# Shaping an antibody Fv against a HIRAN domain

A glutamate in an acidic loop of the target, a HIRAN domain-containing protein from Micrococcales, lies amid the heavy-chain loops of an antibody Fv. All structures and binding effects here are computed predictions, not experimental findings.

Target sequence: MTTRTRVKGSAYAVSDAERARYGGREHLLIAEPDNEADPSAVAAYGKGHRVGYLSTARAASLAPLLAQLPGDAFRVTGSSTTSSTIVLWVDVPKVEPLRRFVRSSA

Starting Fv: VH: EVQLVESGGGLVQPGGSLRLSCAASGFTFSDHNMNWVRQAPGKGLEWVANIRWNGNSQYYVDSVRGRFTISRDNAKNSLYLQMNSLRAEDTAVYYCARKAPNEDSDKDKVLDYWGQGTLVTVSS VL: DIQMTQSPSTLSASVGDRVTITCRASQSLGFLHAWYQQKPRKAPKLLIYKVSNLESGVPSRFSGSGSGTEFTLTISSLQPDDFATYYCQQKISVLYTFGGGTKVEIK

A model of the two together, with the target as the first chain:
Amino acid sequence: MTTRTRVKGSAYAVSDAERARYGGREHLLIAEPDNEADPSAVAAYGKGHRVGYLSTARAASLAPLLAQLPGDAFRVTGSSTTSSTIVLWVDVPKVEPLRRFVRSSA
Amino acid sequence: EVQLVESGGGLVQPGGSLRLSCAASGFTFSDHNMNWVRQAPGKGLEWVANIRWNGNSQYYVDSVRGRFTISRDNAKNSLYLQMNSLRAEDTAVYYCARKAPNEDSDKDKVLDYWGQGTLVTVSS
Amino acid sequence: DIQMTQSPSTLSASVGDRVTITCRASQSLGFLHAWYQQKPRKAPKLLIYKVSNLESGVPSRFSGSGSGTEFTLTISSLQPDDFATYYCQQKISVLYTFGGGTKVEIK
């Protein structure tokens, strides 16, 4: 019930060294409702360090649903692929299954 | 060159109201989320409220929600805190604090400049 | 439910001493956003950001480190200007959480 999503760089630099050091098989997603650029922003953390953000479109669909769950940090599985640069991926819930889960967990 | 100057503190009875002001200069005020942080005498720092740069969103610590209102006037480079239904535990020095610019990703969750504070005393 | 615990709450030291202040987070985010320095009746001042980066104008005797749930601020050779209270800070979502503070006093 998940889809693999690219962790994107933001306007903030995240180096290949940081992605290599802090990326992994487990990440935390943390919403940033007071983000100056995007109130729907969802940051991804690896090993306690911010490694990027979900895309604007993905974040906009997920952030309202994540806000209805208990807690402020949401654990997801992750992976990486490497070519000319390191790309981090996270497995985020699909919207419809998540909406259903939120309703049943209320 | 960045300056934040708080005013409006004073002595007030429980249940009373006060409005704090923070005058900003030396930076583009409308580019920054702004915060109030308080410090009870002899105690540590407690975040109180945040307002988005355009004024459209506000967030509060639970203990003040419903009683305090943060606002801003970007034309006057001013931040405000309306405090109603004041309680003894609201006694503190109140600081105006600027969130660091978004462009600096290392500092995007940091309060990089603070005012001198204004004292609010809630006592009978 | 994030809590930041600083230790010690008070520390007595002499000029020239190496001073270490510890901040522990109740949950493992592995990230500390800031350390602040505050002198009596003054506003806090940003000292270190993103665990280990010194703010402009901060002397090199200050350093920060840590990961997981434990972070430290170190002053390699304490100077008279360093007698102050130090606060760590973390932010999750909209909530800024500060440690309880560590007061560094002259011995």
């Amino acid at each position: 019930m998940t889809t693999r999503t690219r962790v994107k760089g933001s306007a903030y630099a995240v180096s290949d060294a940081e992605r290599a050091r802090y990326g992994g098989r487990e990440h935390l997603l943390i919403a940033e409702p007071d983000n100056e650029a995007d109130p729907s922003a969802v940051a991804a953390y690896g090993k306690g360090h911010r490694v990027g953000y979900l895309s604007t479109a993905r974040a906009a669909s997920l952030a309202p649903l994540l806000a209805q769950l208990p807690g402020d940090a949401f654990r997801v599985t992750g992976s990486s692929t490497t070519s000319s640069t390191i790309v981090l991926w996270v497995d985020v819930p699909k919207v419809e299954p998540l909406r259903r889960f939120v309703r049943s967990s209320a | 060159e960045v300056q934040l100057v708080e005013s409006g503190g004073g002595l007030v009875q429980p249940g009373g109201s006060l409005r704090l002001s923070c005058a900003a200069s030396g930076f583009t005020f409308s580019d920054h989320n702004m915060n109030w942080v308080r410090q009870a005498p002899g105690k540590g720092l407690e975040w109180v409220a945040n307002i988005r740069w355009n004024g459209n969103s506000q967030y509060y610590v639970d203990s003040v929600r419903g009683r305090f209102t943060i606002s801003r006037d970007n034309a006057k480079n001013s931040l405000y805190l309306q405090m109603n239904s004041l309680r003894a535990e609201d006694t503190a020095v109140y600081y105006c604090a600027r969130k660091a610019p978004n462009e600096d990703s290392d500092k995007d969750k940091v309060l990089d400049y603070w005012g001198q504070g204004t004292l609010v005393t809630v006592s009978s | 439910d994030i809590q930041m615990t600083q230790s010690p709450s008070t520390l007595s030291a002499s000029v020239g001493d190496r001073v270490t202040i510890t901040c522990r987070a109740s949950q493992s985010l592995g990230f500390l956003h800031a350390w602040y320095q505050q002198k009596p009746r003054k506003a806090p001042k940003l000292l270190i950001y993103k665990v280990s980066n010194l703010e402009s104008g901060v002397p090199s005797r200050f350093s920060g480190s840590g990961s997981g749930t434990e972070f430290t601020l170190t002053i390699s050779s304490l100077q008279p200007d360093d007698f102050a209270t130090y606060y760590c800070q973390q932010k999750i979502s909209v909530l800024y959480t500060f440690g309880g503070g560590t007061k560094v006093e002259i011995k």

Binder residues are called heavy or light and numbered sequentially along each chain. Each step is compared with the template, the best design so far.

## Step 1

Problem: Would you expect heavy arginine 52 to asparagine to destabilise the complex?

Solution: Yes, the predicted loss is large. In CDR-H2, heavy Arg52 hydrogen-bonds to the backbone of target Asn35 and Glu36 and rests against Pro39. The variant has no reliable pose, but asparagine is probably too short to span those contacts.

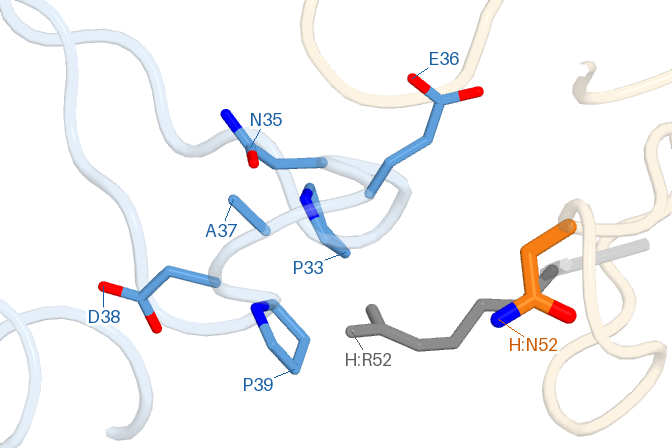
Heavy arginine 52 (gray) to asparagine (orange), near target Asn35, Glu36 and Pro39 (blue). Each close-up shows one of several predicted models, with close polar atoms joined by dashes; the description keeps to bonds found in a majority of the models.

## Step 2

Problem: Do heavy glutamate 103 to tyrosine, heavy serine 105 to valine and light phenylalanine 31 to glycine together tighten binding?

Solution: No, predicted binding is weaker. Heavy Glu103 has no stable contact, heavy Ser105 makes a backbone hydrogen bond to target Arg50, and light Phe31 covers target Gly48 and His49. Losing that ring may hurt, but the pose is uncertain and no substitution is isolated.

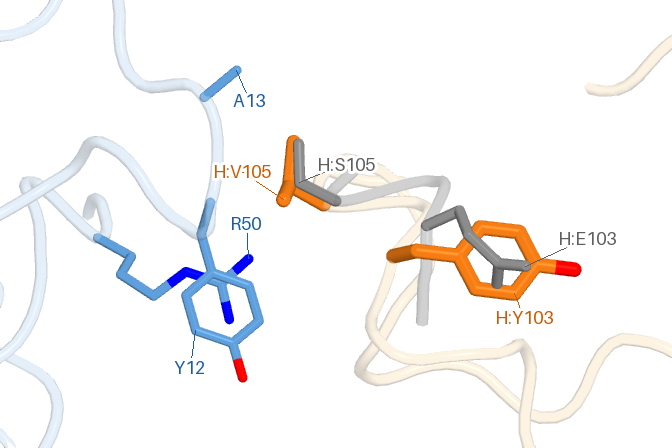
Heavy serine 105 to valine and glutamate 103 to tyrosine, near target Tyr12, Ala13 and Arg50.

## Step 3

Problem: Would dropping heavy tyrosine 59 to leucine from a panel mean missing a better binder?

Solution: No, predicted binding declines. Heavy Tyr59, in CDR-H2, lies against target Pro33 and Asp34 and hydrogen-bonds to the Pro33 backbone. The variant cannot be placed confidently; leucine may miss the flat aromatic face that suits a proline ring.

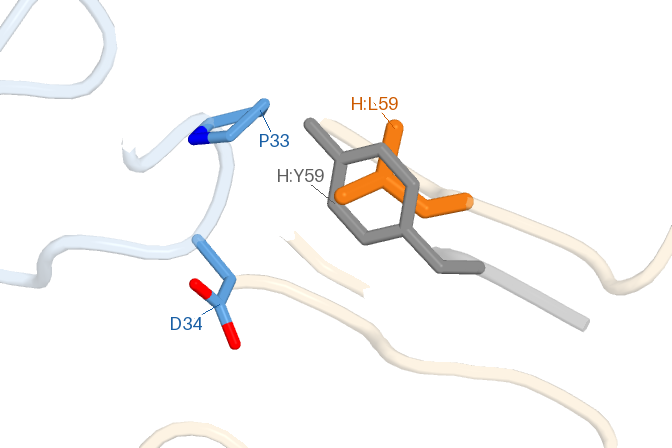
Heavy tyrosine 59 to leucine, beside target Pro33 and Asp34.

## Step 4

Problem: If the template acquires heavy lysine 99 to arginine, which way does binding move?

Solution: Sharply downward, the model predicts. Heavy Lys99, at the base of CDR-H3, touches target Glu36 and forms a salt bridge with it. Arginine keeps the charge yet gives no dependable pose, so its broader tip may not fit.

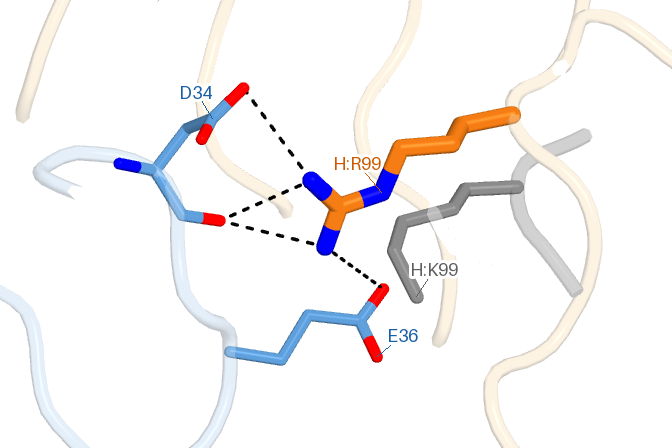
Heavy lysine 99 to arginine, near target Asp34 and Glu36.

## Step 5

Problem: Sort heavy tyrosine 59 to valine: stronger binder, weaker binder or no change?

Solution: A much weaker binder, by prediction. Its placement is unresolved, but valine is smaller still than leucine and presumably covers even less of target Pro33 and Asp34.

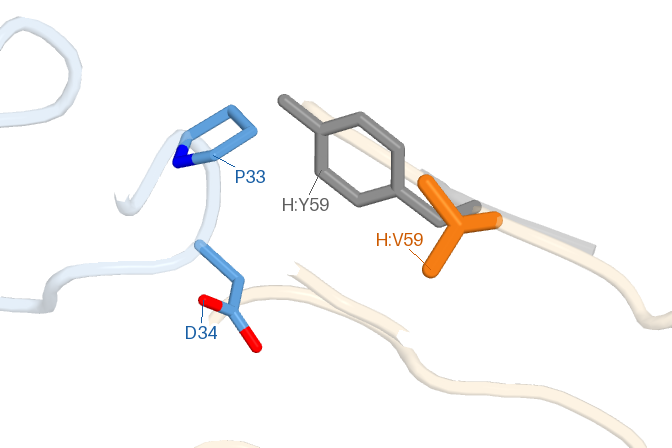
Heavy tyrosine 59 to valine, beside target Pro33 and Asp34.

## Step 6

Problem: Would you expect heavy tyrosine 59 to tryptophan to destabilise the complex?

Solution: No, the complex is predicted to be stabilised. Heavy Trp59 gives up the hydrogen bond but still lies against target Pro33 and Asp34, while heavy Arg52 gains contact with target Glu36. Alongside leucine and valine, this suggests that a broad aromatic surface matters more than the hydroxyl. The variant becomes the template.

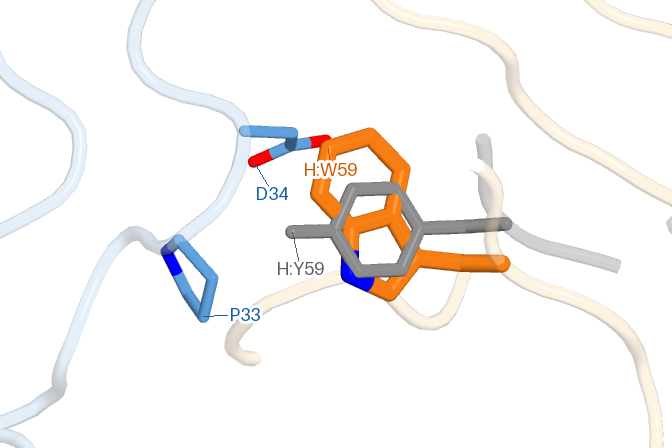
Heavy tyrosine 59 to tryptophan, beside target Pro33 and Asp34.

## Step 7

Problem: Does the heavy lysine 99 to asparagine variant bind more tightly than the template?

Solution: No, far less tightly in the model, with no trustworthy pose. Short, neutral asparagine cannot form the salt bridge to target Glu36. Since arginine also fares badly, the position seems to need both lysine's charge and its shape.

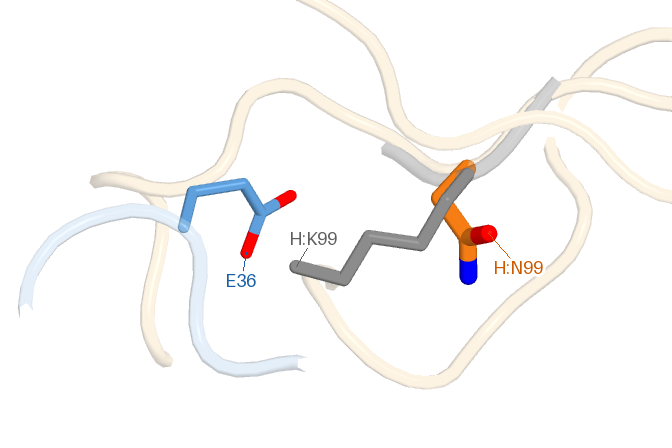
Heavy lysine 99 to asparagine, overlaid on the earlier pose near target Glu36.

## Step 8

Problem: Would skipping light isoleucine 92 to glycine mean missing a better binder?

Solution: No, predicted binding falls steeply. Light Ile92, in CDR-L3, leans against target Asp72. Glycine removes that side chain and may loosen the loop, though the variant's pose is too uncertain to confirm this.

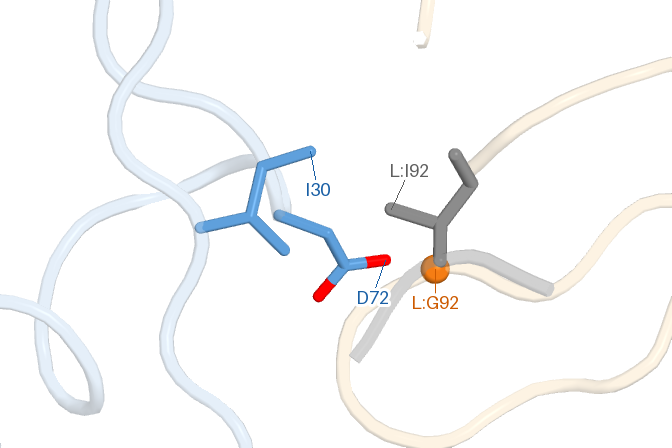
Light isoleucine 92 to glycine, overlaid on the earlier pose near target Ile30 and Asp72.

## Step 9

Problem: Suppose the template acquires heavy alanine 100 to histidine. Where does binding go?

Solution: Far downward, by prediction. Heavy Ala100 only grazes target Glu36, and the variant has no settled pose, so contacts do not explain the loss. A bulky ring might distort CDR-H3 next to heavy Lys99.

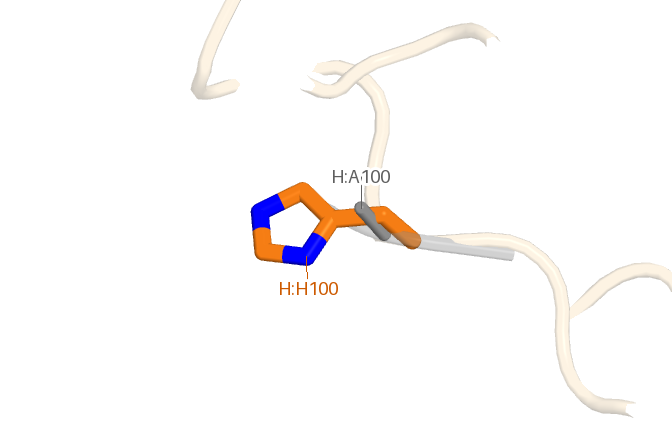
Heavy alanine 100 to histidine, with no target residue close enough to draw.

## Step 10

Problem: Is heavy lysine 109 to threonine stronger, weaker or unchanged?

Solution: Much weaker, as modelled. Heavy Lys109, in CDR-H3, forms a salt bridge with target Glu32, despite sitting near the like charge of target Arg50. Threonine yields no credible pose, suggesting that the bridge outweighs the repulsion.

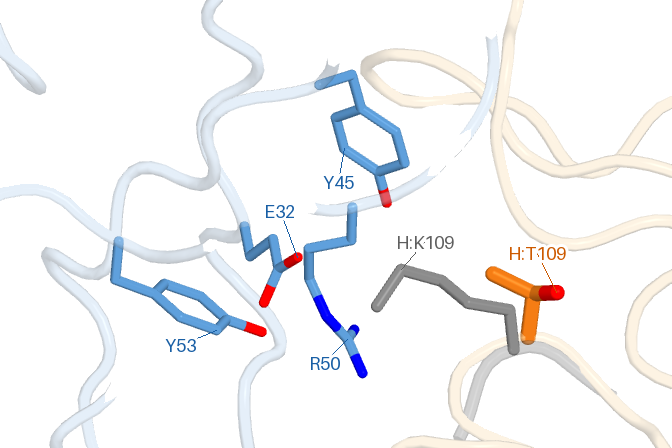
Heavy lysine 109 to threonine, overlaid on the earlier pose near target Glu32 and Arg50.

## Step 11

Problem: Would you expect heavy aspartate 108 to leucine, light leucine 29 to alanine and light valine 94 to phenylalanine to destabilise the complex?

Solution: Yes, severely, the model predicts. Heavy Asp108 forms a salt bridge with target Arg50, light Leu29 touches target Leu28, and light Val94 meets target Pro33 and Asp34. Lost charge, lost surface or crowding could each contribute; the pose remains undetermined.

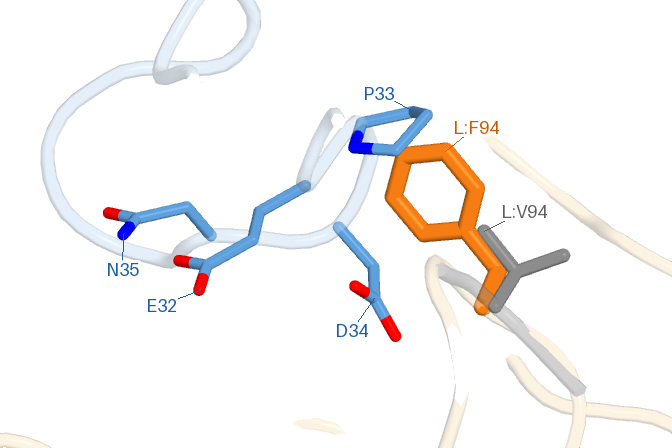
Light valine 94 to phenylalanine, overlaid on the earlier pose near target Pro33 and Asp34.

## Step 12

Problem: With heavy serine 105 to threonine, heavy aspartate 108 to threonine and light serine 28 to asparagine, does the Fv bind more tightly?

Solution: No, predicted binding is far weaker. Heavy Ser105 contacts target Tyr12 and bonds through its backbone to Arg50, while light Ser28 merely brushes target Leu28. The heavy Asp108 salt bridge is again removed, a plausible cause, but the variant is poorly placed and nothing is isolated.

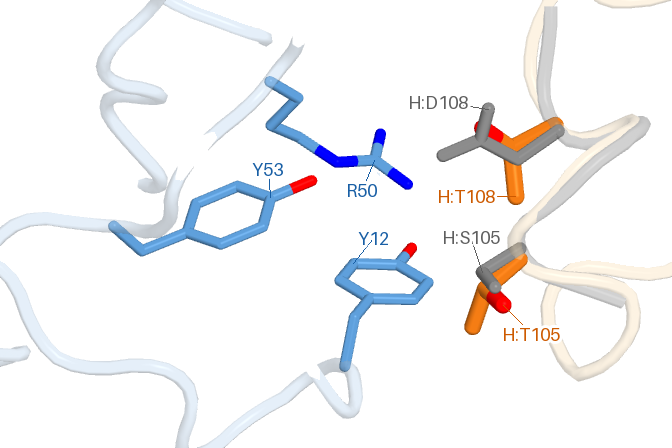
Heavy aspartate 108 and serine 105, each to threonine, overlaid on the earlier pose near target Tyr12, Arg50 and Tyr53.

## Step 13

Problem: Would leaving out heavy proline 101 to arginine mean missing a better binder?

Solution: Yes, it is predicted to bind better. Heavy Pro101, in CDR-H3, has no lasting contact, whereas arginine reaches target Glu36 as heavy Asn102 lets go of it. A long, positive side chain plausibly suits this acidic loop, although no new salt bridge appears. This becomes the template.

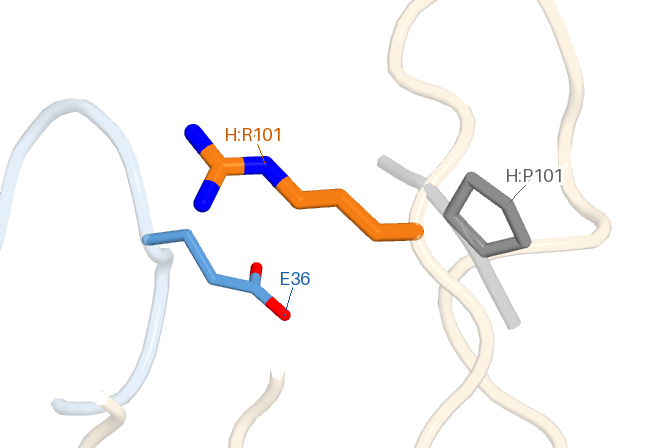
Heavy proline 101 to arginine, beside target Glu36.

## Step 14

Problem: If the template acquires heavy serine 105 to proline, which way does binding move?

Solution: Probably nowhere; the prediction stays about flat. Heavy Ser105 has no stable contact in this template, while proline meets target Tyr12 and makes a backbone hydrogen bond to Arg50. Heavy Asn102 bonds to target Asn35, and light Phe31 gains target His49. However, heavy Arg101 loses target Glu36 and light Ile92 loses target Asp72, perhaps cancelling the gains. The template stays.

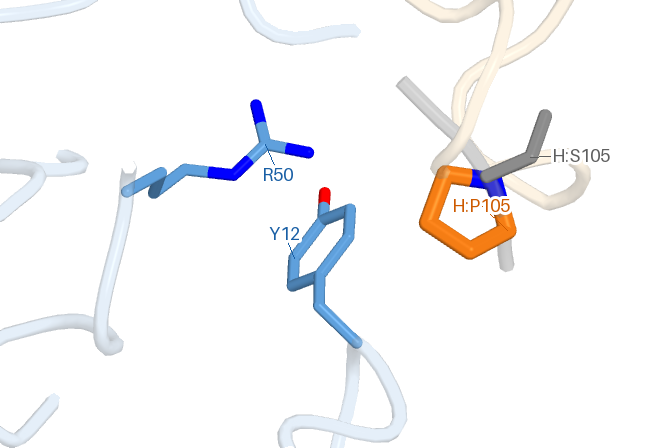
Heavy serine 105 to proline, near target Tyr12 and Arg50.

## Step 15

Problem: Sort heavy alanine 100 to threonine: stronger, weaker or no change?

Solution: Essentially no predicted change. Like alanine, threonine only skims target Glu36. Heavy Asn102 gains contact with that glutamate and a hydrogen bond to target Asn35, without evident benefit. The position apparently tolerates modest growth, though not histidine's ring. The template stays.

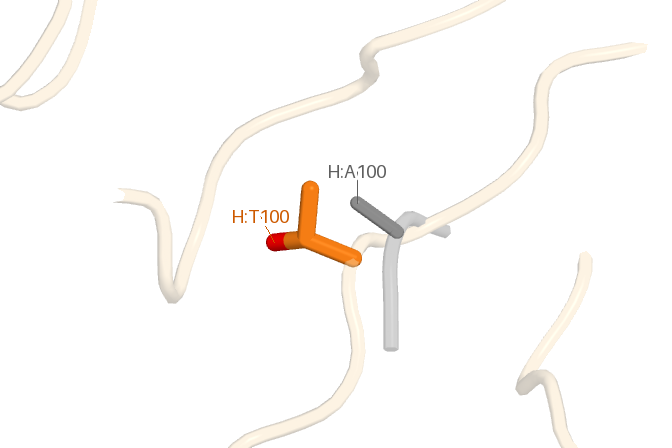
Heavy alanine 100 to threonine, with no target residue near enough to show.

## Step 16

Problem: Would you expect heavy tryptophan 53 to phenylalanine, heavy asparagine 102 to tyrosine and light leucine 95 to arginine to destabilise the complex?

Solution: No, predicted stability stays about the same. Heavy Phe53 still touches target Glu36 but lacks tryptophan's hydrogen bond to its backbone, and heavy Arg52 loses its close fit against that residue. At previously unengaged positions, heavy Tyr102 meets target Glu36 and Ala37, and light Arg95 forms a salt bridge with target Asp72. Hydrogen bonds also appear to target Gly48, Arg50 and Arg75. Gains and losses may balance, and the template stays.

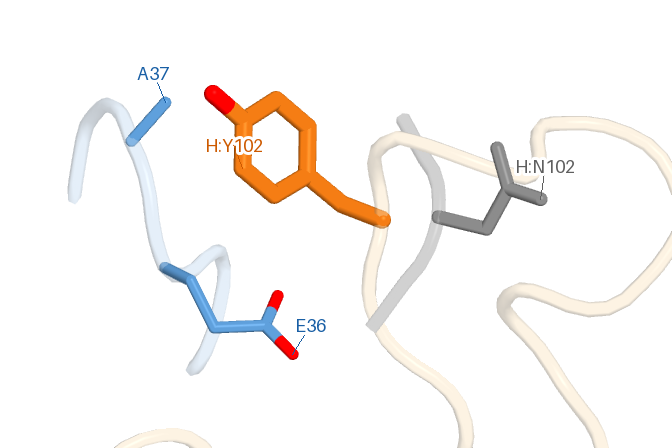
Heavy asparagine 102 to tyrosine, beside target Glu36 and Ala37.

## Step 17

Problem: Do heavy aspartate 31 to serine, heavy serine 105 to proline and heavy aspartate 108 to glutamate together tighten binding?

Solution: Yes, the model predicts tighter binding. Heavy position 31, in CDR-H1, makes no stable contact either way. Heavy Pro105 nestles against target Tyr12, Arg50 and Tyr53. Heavy Glu108 gives up aspartate's salt bridge and sits near the like charge of target Glu36, but heavy Asp104 now bridges to target Arg50, which heavy Asp106 also touches. Proline alone is neutral, so the gain may reflect a joint rearrangement of CDR-H3. All three substitutions enter the template.

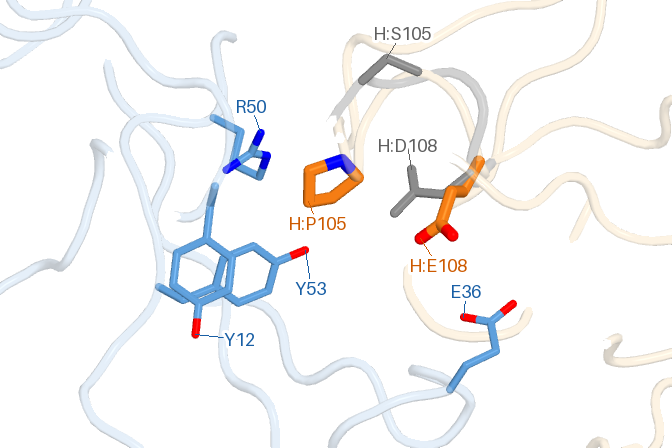
Heavy serine 105 to proline and aspartate 108 to glutamate, with the old binder overlaid on the new pose near target Tyr12, Glu36, Arg50 and Tyr53.

## Step 18

Problem: Would discarding a variant with heavy asparagine 102 to tyrosine, heavy aspartate 106 to glycine and heavy lysine 109 to glycine mean missing a better binder?

Solution: No, predicted binding declines. Unlike the unengaged asparagine, heavy Tyr102 touches target Glu32, Asp34 and Asn35 and hydrogen-bonds to Asp34, Glu36 and Arg50. Heavy Glu108 also bonds to target Tyr45. But the glycines erase salt bridges to target Arg50 and Glu32, heavy Asp104 and Pro105 disengage from Arg50, and heavy Lys99 loses its close fit against target Glu36. These losses probably outweigh the gains, so the template stays.

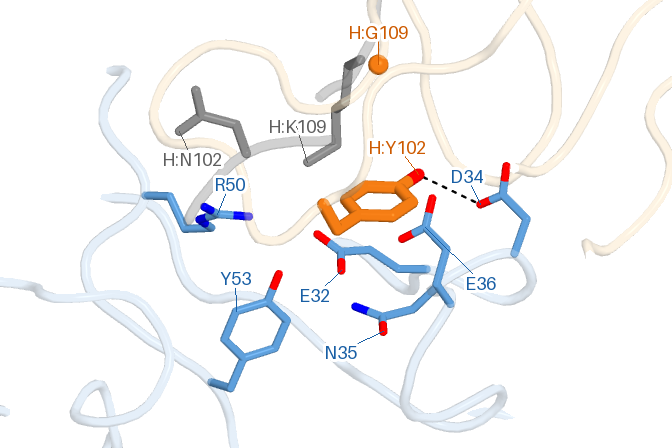
Heavy asparagine 102 to tyrosine and lysine 109 to glycine, with the old binder overlaid on the new pose near target Glu32, Asp34, Glu36 and Arg50.

## What the target wants

The best design comes from step 17 and carries heavy Ser31, Trp59, Arg101, Pro105 and Glu108. It is predicted to bind far better than the starting Fv, with a moderately confident interface.

Final Fv: VH: EVQLVESGGGLVQPGGSLRLSCAASGFTFSSHNMNWVRQAPGKGLEWVANIRWNGNSQWYVDSVRGRFTISRDNAKNSLYLQMNSLRAEDTAVYYCARKARNEDPDKEKVLDYWGQGTLVTVSS VL: DIQMTQSPSTLSASVGDRVTITCRASQSLGFLHAWYQQKPRKAPKLLIYKVSNLESGVPSRFSGSGSGTEFTLTISSLQPDDFATYYCQQKISVLYTFGGGTKVEIK

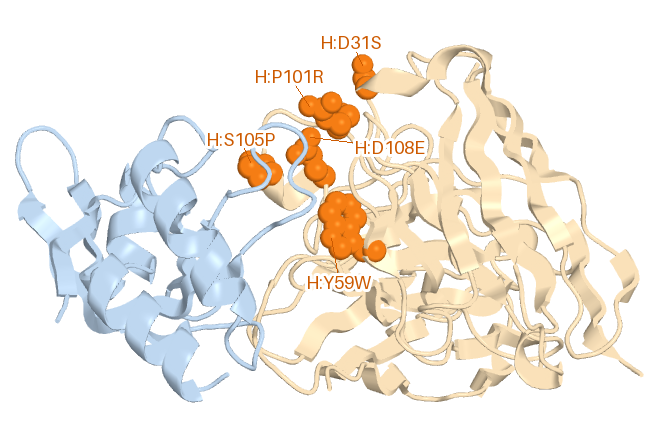
The final complex, with the target pale blue, the binder pale orange and side chains changed from the start as orange spheres.

The predictions favor surrounding the target's acidic loop with positive charges and hydrogen-bond donors. Heavy Lys99 and Arg101 meet target Glu36, heavy Lys109 pairs with target Glu32, and light Lys91 pairs with target Asp34. Heavy Asn33, Arg52 and Trp53 hold the loop's backbone.

They also favor a broad aromatic at heavy 59 over target Pro33, and retaining light Ile92. Around target Arg50, the best model places acidic heavy Asp104 and Asp106, with heavy Pro105 against target Tyr12 and Tyr53, an arrangement reached only through combined substitutions.

The predictions argue against shortening heavy Arg52, replacing heavy Lys99 even with arginine, removing the charge at heavy 109, or placing an aliphatic residue at heavy 59 or a bulky ring at heavy 100. New contacts bring little predicted benefit when established ones are given up for them.